# Binding a mixed polar and nonpolar face of an ADF-H domain

This site on an ADF-H domain-containing protein sets a small nonpolar patch of phenylalanine, alanine and proline among charged side chains and glutamines. A binder has to cover the patch while leaving those polar neighbours either water or a suitable partner.

Target: MPLKLDNESELREAQAALFNINSTGGWVMLNYVGPSTVHFAAGGENFEEIVNLLEDDQIQYGVLRIGNIEEKGTLKTTVRDVFFCWIGPGVGIIEKGKKTAFLGDAQQLLQPYHADITVLNKKNFNRENILDRSHPLSGSHVID

Starting 63-residue minibinder: MYLDEESLEELEEEFENGEFGSYYELQREVFTIMGQNPELAERALAFLERVMEAKAEARRANQ

Here is the predicted structure of the unmutated complex.
């Protein structure tokens, strides 16, 4: 049984805002509203806002954009779009197992993006750690 | 940079001819066009679905 999204048109509109040519920090987020159903819950212009919406008893999915990444020898900014899966520390073992089985479905619902990370700790959910853990050559794609 | 209906038509041609850089860039550009042109949203979303289906098929074929 696949993961269902109950308000797809709202997500697609929010993604259009996320991928605005001038966006340097946009984000979108899905929350579960049933055992196999997610809902587009929120989006914004500054991914640091996400921390206030992460719940210790929830599994949540999203994509965030990090912009203004300086590249060697250029003044041009680049962006990195990062899928994240938040797993709250209060999520029970059975719920975690059932919902993480939907990770691939969540990734498909939220494409496109450059990289994916897992987030287990709110305090370490910041620009520096996201860039490090989402880098293609990173030793770890988990923020813990 | 402003993108319009001609931009979407060019993306559609690149997709059909297999002349696009990556699925990420193709999908991202569709969303950018849609955001700048709300009247094109229905066409843009229909195209996006075609792209996503093709990406899934390509991934299965590579196994």
């Amino acid at each position: 049984m696949p993961l269902k999204l109950d308000n797809e048109s709202e997500l697609r509109e929010a993604q259009a805002a996320l991928f605005n040519i001038n966006s340097t920090g946009g984000w979108v987020m899905l929350n579960y509203v049933g055992p196999s159903t997610v809902h587009f819950a929120a989006g914004g212009e500054n991914f640091e806002e996400i921390v206030n919406l992460l719940e210790d008893d929830q599994i949540q999915y999203g994509v965030l954009r990090i912009g203004n990444i300086e590249e060697k020898g250029t003044l041009k900014t680049t962006v990195r779009d990062v899928f994240f899966c938040w797993i709250g520390p209060g999520v029970g073992i059975i719920e975690k197992g059932k919902k993480t089985a939907f990770l691939g479905d969540a990734q498909q619902l939220l494409q496109p993006y450059h990289a994916d990370i897992t987030v287990l700790n709110k305090k370490n959910f910041n620009r520096e750690n996201i860039l490090d853990r989402s880098h293609p050559l990173s030793g770890s794609h988990v923020i813990d | 940079m402003y993108l319009d209906e001609e931009s979407l038509e060019e993306l559609e041609e690149e997709f059909e001819n297999g002349e696009f850089g990556s699925y990420y860039e193709l999908q991202r550009e569709v969303f950018t066009i849609m955001g700048q042109n709300p009247e094109l949203a229905e066409r843009a979303l229909a195209f996006l679905e075609r792209v996503m289906e093709a990406k899934a098929e390509a991934r299965r074929a590579n196994q």

All structures and effects on binding here are computational predictions, not measurements.

At the start, binder helix 2 lays Tyr24 against target Asp81 and the Pro112–His114 loop, and Phe31 among target Arg12, Gln15, Ala16, Phe19 and Pro112. Helix 3 runs past target Glu8, Arg12 and Gln111. Each variant is made from the working design and replaces it only if predicted to bind better. Residues belong to the binder unless marked as the target's.

## Helix 2 and the nonpolar patch

If Tyr24Trp/Arg28Tyr/Phe31Ser is made, binding is likely to be far poorer. The variant cannot be placed reliably, so its contacts are unknown. Serine is probably too small and polar to cover the patch as Phe31 does, though tryptophan also lacks the Tyr24 hydroxyl, a natural partner for target Asp81.

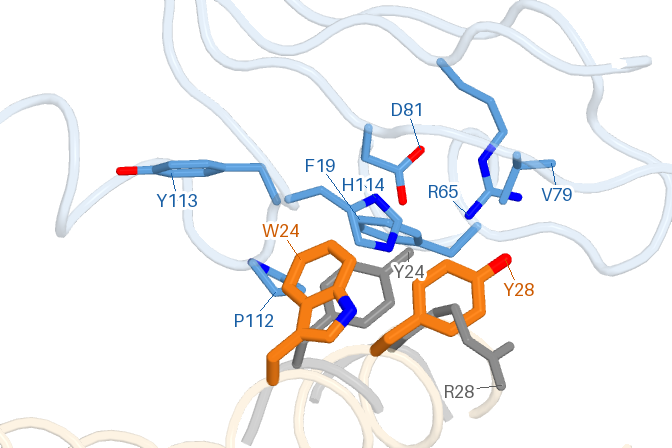
Tyr24Trp and Arg28Tyr overlaid on the earlier pose near target Phe19, Asp81 and Pro112, with old side chains gray, new ones orange and target residues blue. The close-ups each come from a single predicted structure, whose polar contacts are dashed; only those that persist from model to model count as bonds in the text.

Binding-wise, the Arg28Gln/Lys55Met variant is predicted to be impaired. Gln28 still rests on target Phe19, while Met55 touches target Gln111 without lysine's hydrogen bond. Thr32 loses its bond to the target Phe19 backbone, but backbone bonds to target Asn20 and Gln108 appear, so the contacts give no clear cause.

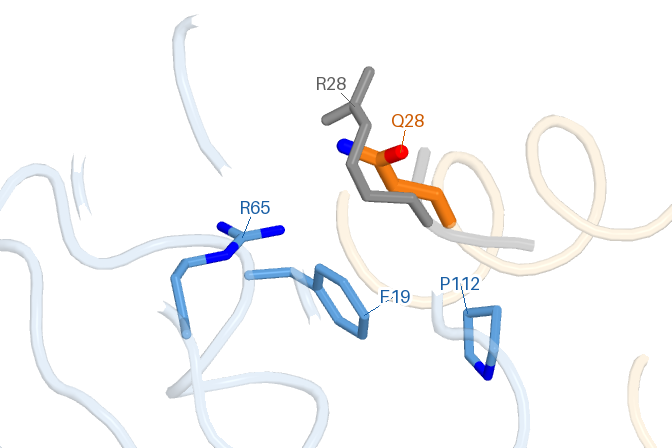
Arg28Gln beside target Phe19, Arg65 and Pro112.

Were the binder to take on Tyr24Leu/Gln27Val/Met52Thr, the expected result would be a large loss of binding. No dependable complex emerges. Leucine and valine cannot make the hydrogen bonds that Tyr24 and Gln27 offer target Asp81 and Gln111, and threonine may fall short of methionine's reach.

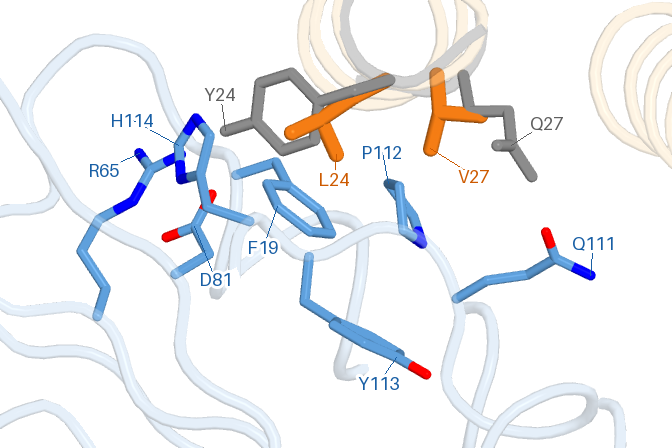
Tyr24Leu and Gln27Val overlaid on the earlier pose near target Asp81, Gln111 and Pro112.

The computed effect of Arg28Asp/Phe31His on binding is strongly negative. Both original residues lean on target Phe19, and the variant's position is uncertain. A short carboxylate and a polar imidazole are plausibly poor covers for that ring.

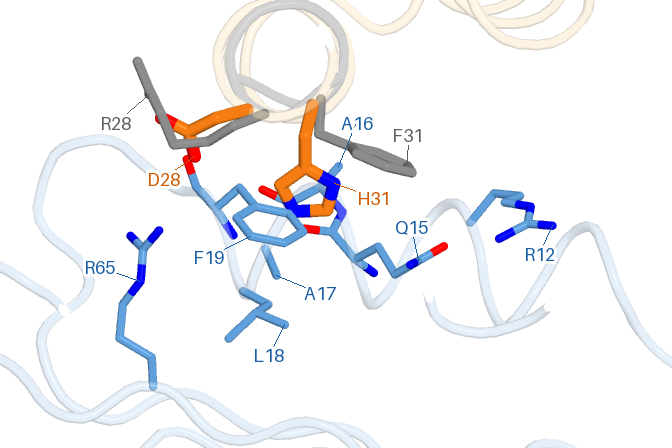
Arg28Asp and Phe31His overlaid on the earlier pose near target Arg12, Ala16 and Phe19.

For Tyr24Ile/Phe31Leu, the model predicts severely impaired binding. Both replacements are hydrophobic, yet no convincing arrangement is found. This suggests that ring shape or the tyrosine hydroxyl matters beyond simple greasiness.

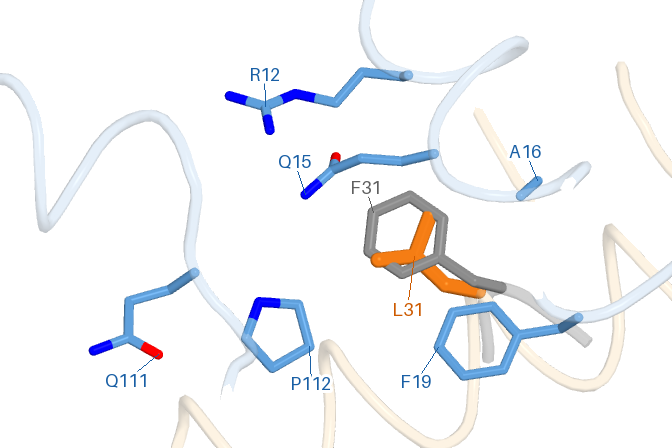
Phe31Leu among target Arg12, Gln15, Ala16, Phe19 and Pro112.

With Met1Ala/Arg28Lys/Met34Phe, binding is likely to be much poorer. Originally Met1 grazes target Ile21, Arg28 covers target Phe19 and Met34 lies on target Arg12. The variant has no trustworthy placement despite keeping Tyr24 and Phe31, and the contacts do not explain why.

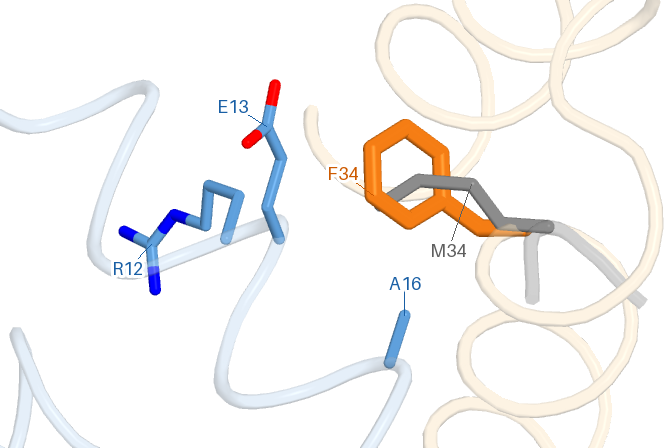
Met34Phe overlaid on the earlier pose near target Arg12, Glu13 and Ala16.

## Around target Gln108 and the Pro112 loop

The Gln27Met/Glu49Asp/Ala56Lys variant shows improved predicted binding and becomes the working design. Met27 gives up a hydrogen bond to target Gln111 but stays against target Gln111 and Pro112, where a flexible nonpolar chain may suit the proline ring. Lys56 reaches target Gln108, which alanine did not, while Asp49 remains near the like charge of target Glu8.

Elsewhere, Leu48 meets target Arg12, the Met52 backbone bonds to target Gln108, and the Thr32 hydrogen bond is lost. No single mutation can take the credit.

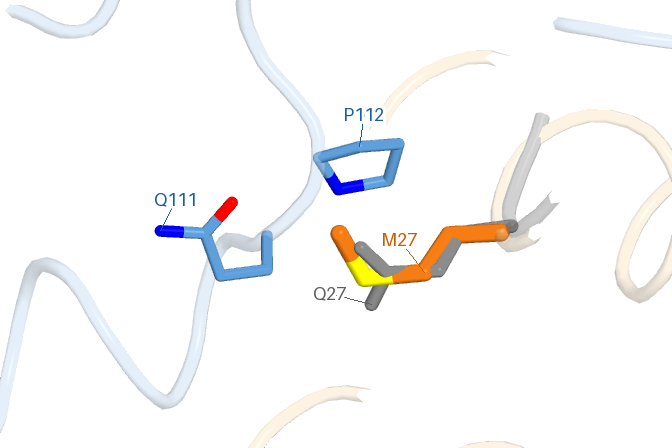
Gln27Met beside target Gln111 and Pro112.

Taking on Tyr24Leu/Phe31Gln would bring a large predicted loss of binding. In the working design, Tyr24 hydrogen-bonds to target Arg65 as well as target Asp81. Leucine can do neither, and glutamine would put an amide on the nonpolar patch. Either could explain why the variant finds no settled position.

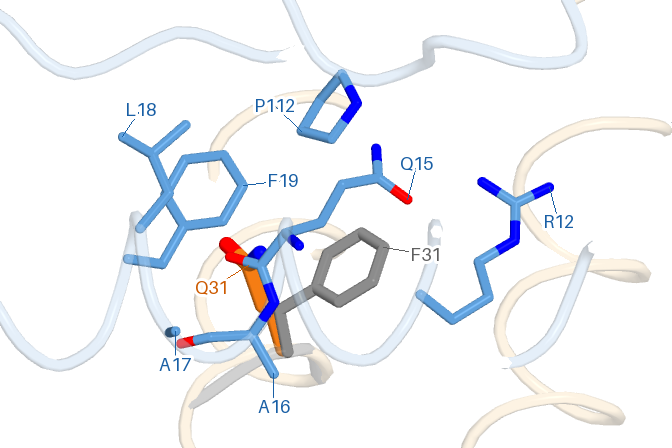
Phe31Gln overlaid on the earlier pose near target Arg12, Ala16, Phe19 and Pro112.

## Along the target helix from Glu8 to Phe19

The modelled effect of Ala41Lys/Lys55Ala on binding is positive, and both mutations are carried forward. Where Ala41 made no lasting contact, Lys41 forms a salt bridge with target Glu13 and a hydrogen bond to target Ser9. Ala55 lets go of target Gln111, while Arg59 bonds to target Gln108 and the Thr32 bond returns. The new charge pair is an attractive explanation, although it is not tested alone.

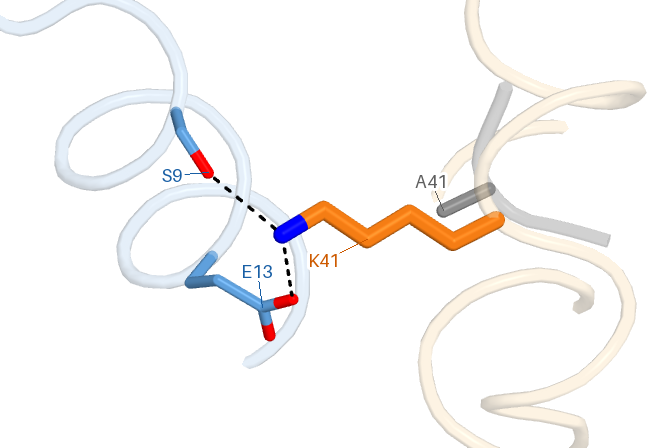
Ala41Lys beside target Ser9 and Glu13.

The prediction for Met1Ala/Asp49Leu/Met52Leu is greatly impaired binding. Leu49 replaces the repulsion from target Glu8 with packing, which looks helpful. However, Ala1 leaves target Ile21, Leu52 lacks methionine's contact with target Arg12, and Thr32 and Lys41 lose their hydrogen bonds. These losses may outweigh the electrostatic relief.

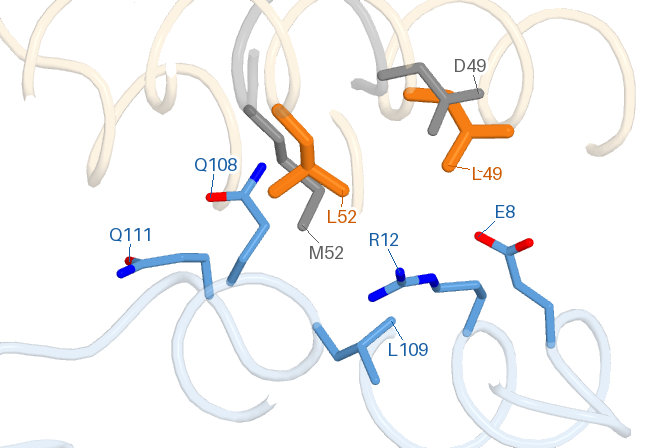
Asp49Leu and Met52Leu near target Glu8, Arg12, Gln108 and Gln111.

If Met1Ile/Met34Leu/Leu45Glu is made, binding is expected to be poorer. Glu45 still lies on target Arg12, and Asp49 gains a salt bridge to it. But Leu34 leaves that arginine and only brushes target Ala16, Ile1 loses target Ile21, and the Thr32 bond goes. The arginine may need nonpolar cover along its stem more than another nearby acid.

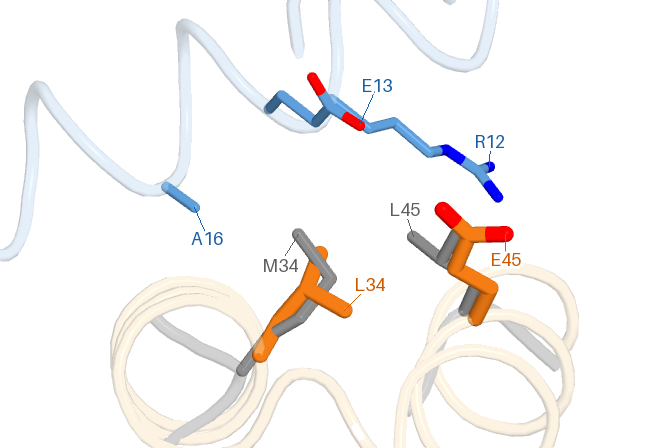
Met34Leu and Leu45Glu near target Arg12, Glu13 and Ala16.

Binding-wise, Phe31Met/Met34Phe/Leu48Phe is modelled as impaired. Met31 keeps most of phenylalanine's neighbours but misses target Pro112. Phe48 now reaches that proline and Phe34 spreads over target Arg12, Glu13 and Ala16, while the Thr32 and Lys41 hydrogen bonds disappear. The added bulk seems not to repay what is lost.

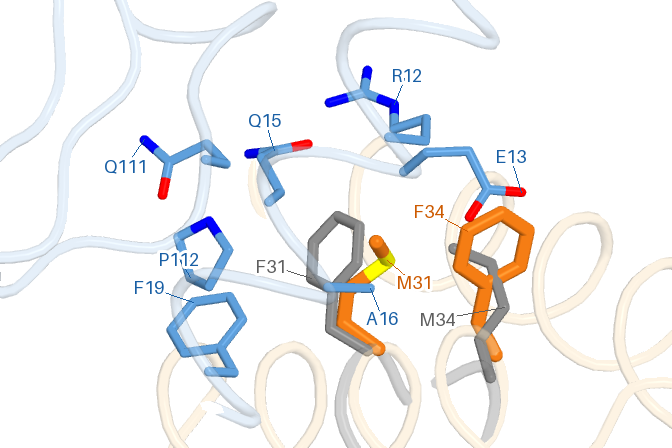
Phe31Met and Met34Phe near target Arg12, Glu13, Phe19 and Pro112.

Were the binder to adopt Met34Ile/Asn37Arg, a large loss of binding would be expected. Ile34 touches target Ala16 instead of target Arg12, Arg37 finds no steady partner, and Thr32 and Lys41 again lose their hydrogen bonds. A β-branched residue may fit this helical position poorly, though the contacts hardly explain so large a drop.

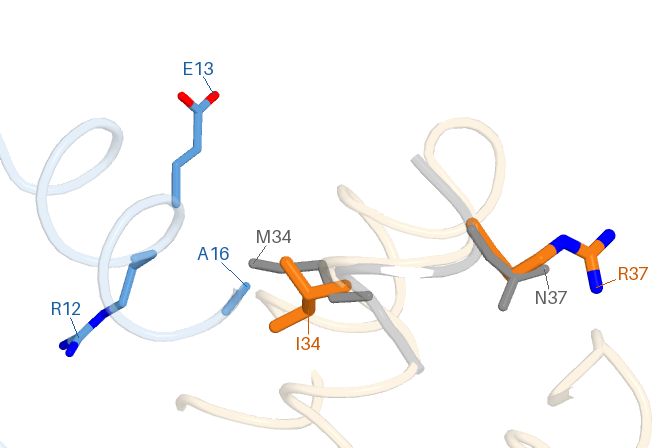
Met34Ile and Asn37Arg with target Arg12, Glu13 and Ala16.

## Between target Phe19, Asp81 and Pro112

The predicted effect of Met27Val/Arg28Met/Phe31Ile on binding is strongly negative. Met28 stays on target Phe19, but Val27 loses target Gln111, and Ile31 loses target Arg12 and Pro112. Short branched chains apparently cannot span the target's helix and loop, and new contacts such as a Gln36 hydrogen bond to target Asn20 do not compensate.

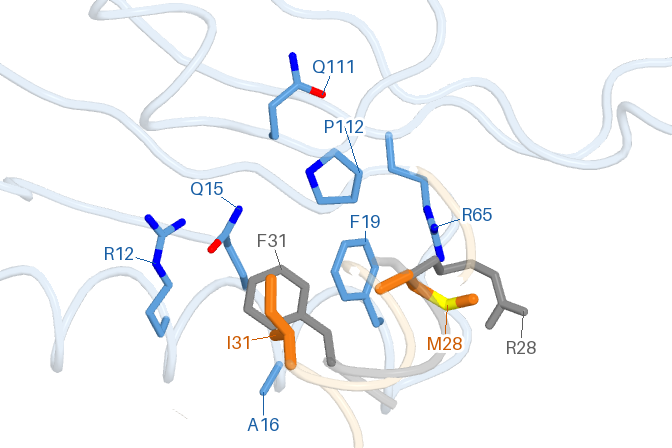
Arg28Met and Phe31Ile near target Arg12, Ala16, Phe19 and Pro112.

For Tyr24Asp/Arg59Lys, the model returns impaired binding. Asp24 keeps only target Pro112, giving up tyrosine's hydrogen bonds and its packing against target Tyr113 and His114. Arg28 leaves target Phe19 for a salt bridge with target Asp81, which also brings it near the positive target Arg65. Lys59 merely skims target Gln108, so lost hydrogen bonds at either mutated position may contribute.

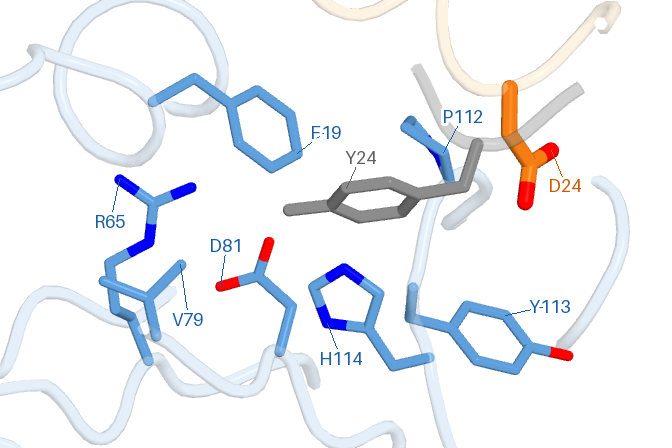
Tyr24Asp near target Arg65, Asp81, Pro112, Tyr113 and His114.

If Arg28Pro/Phe31Ala/Arg59Val is made, binding is likely to be far poorer. The complex cannot be modelled with confidence. Proline probably disturbs helix 2, alanine removes the ring from the patch, and valine cannot replace arginine's bond to target Gln108.

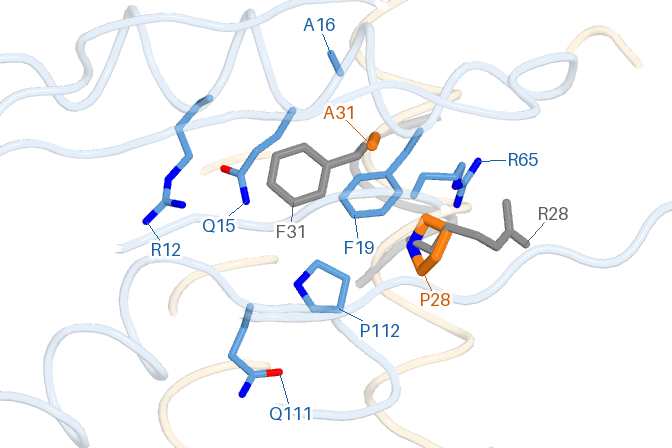
Arg28Pro and Phe31Ala overlaid on the earlier pose near target Ala16, Phe19 and Pro112.

The Met27Lys/Lys41Met/Met52Leu variant is predicted to be severely impaired in binding. Its placement is unresolved, but Lys27 would bring a charge against target Pro112, and Met41 cannot form the salt bridge to target Glu13. Leu52 also appeared in an earlier large loss, never on its own.

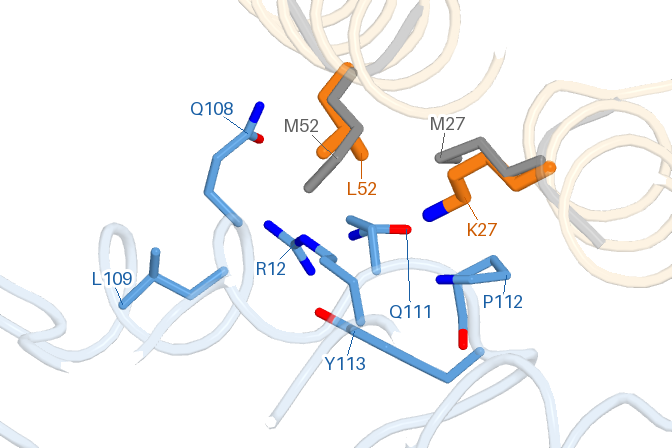
Met27Lys and Met52Leu overlaid on the earlier pose near target Arg12, Gln108, Gln111 and Pro112.

## The whole interface

The best design carries Gln27Met/Ala41Lys/Glu49Asp/Lys55Ala/Ala56Lys. It is predicted to bind far better than the start, with a confidently modelled interface.

Final sequence: MYLDEESLEELEEEFENGEFGSYYELMREVFTIMGQNPELKERALAFLDRVMEAAKEARRANQ

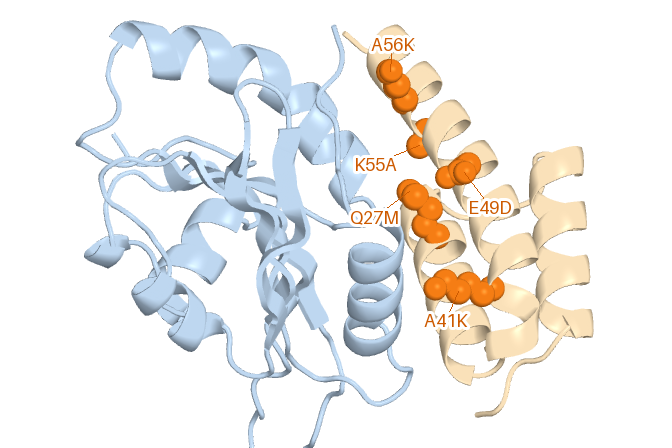
The final complex, with the target pale blue, the binder pale orange and side chains that differ from the start as orange spheres.

Because mutations always come in groups, the preferences at each position are inferred. The predictions favor an aromatic core on helix 2: Phe31 bridging the target helix and target Pro112, and Tyr24 combining loop packing with hydrogen bonds to target Arg65 and Asp81. Around it they favor long, flexible chains, with methionines at 27, 34 and 52 and Arg28 over target Phe19. At the rim they favor basic residues on helix 3, with Lys41 at target Ser9 and Glu13, and Lys56 and Arg59 at target Gln108.

Hydrogen bonds to target Gln111 appear dispensable, and Asp49 is tolerated near target Glu8. The predictions argue against replacing either aromatic residue, putting small or polar groups on the nonpolar patch, or trading the interface methionines for branched or bulkier side chains.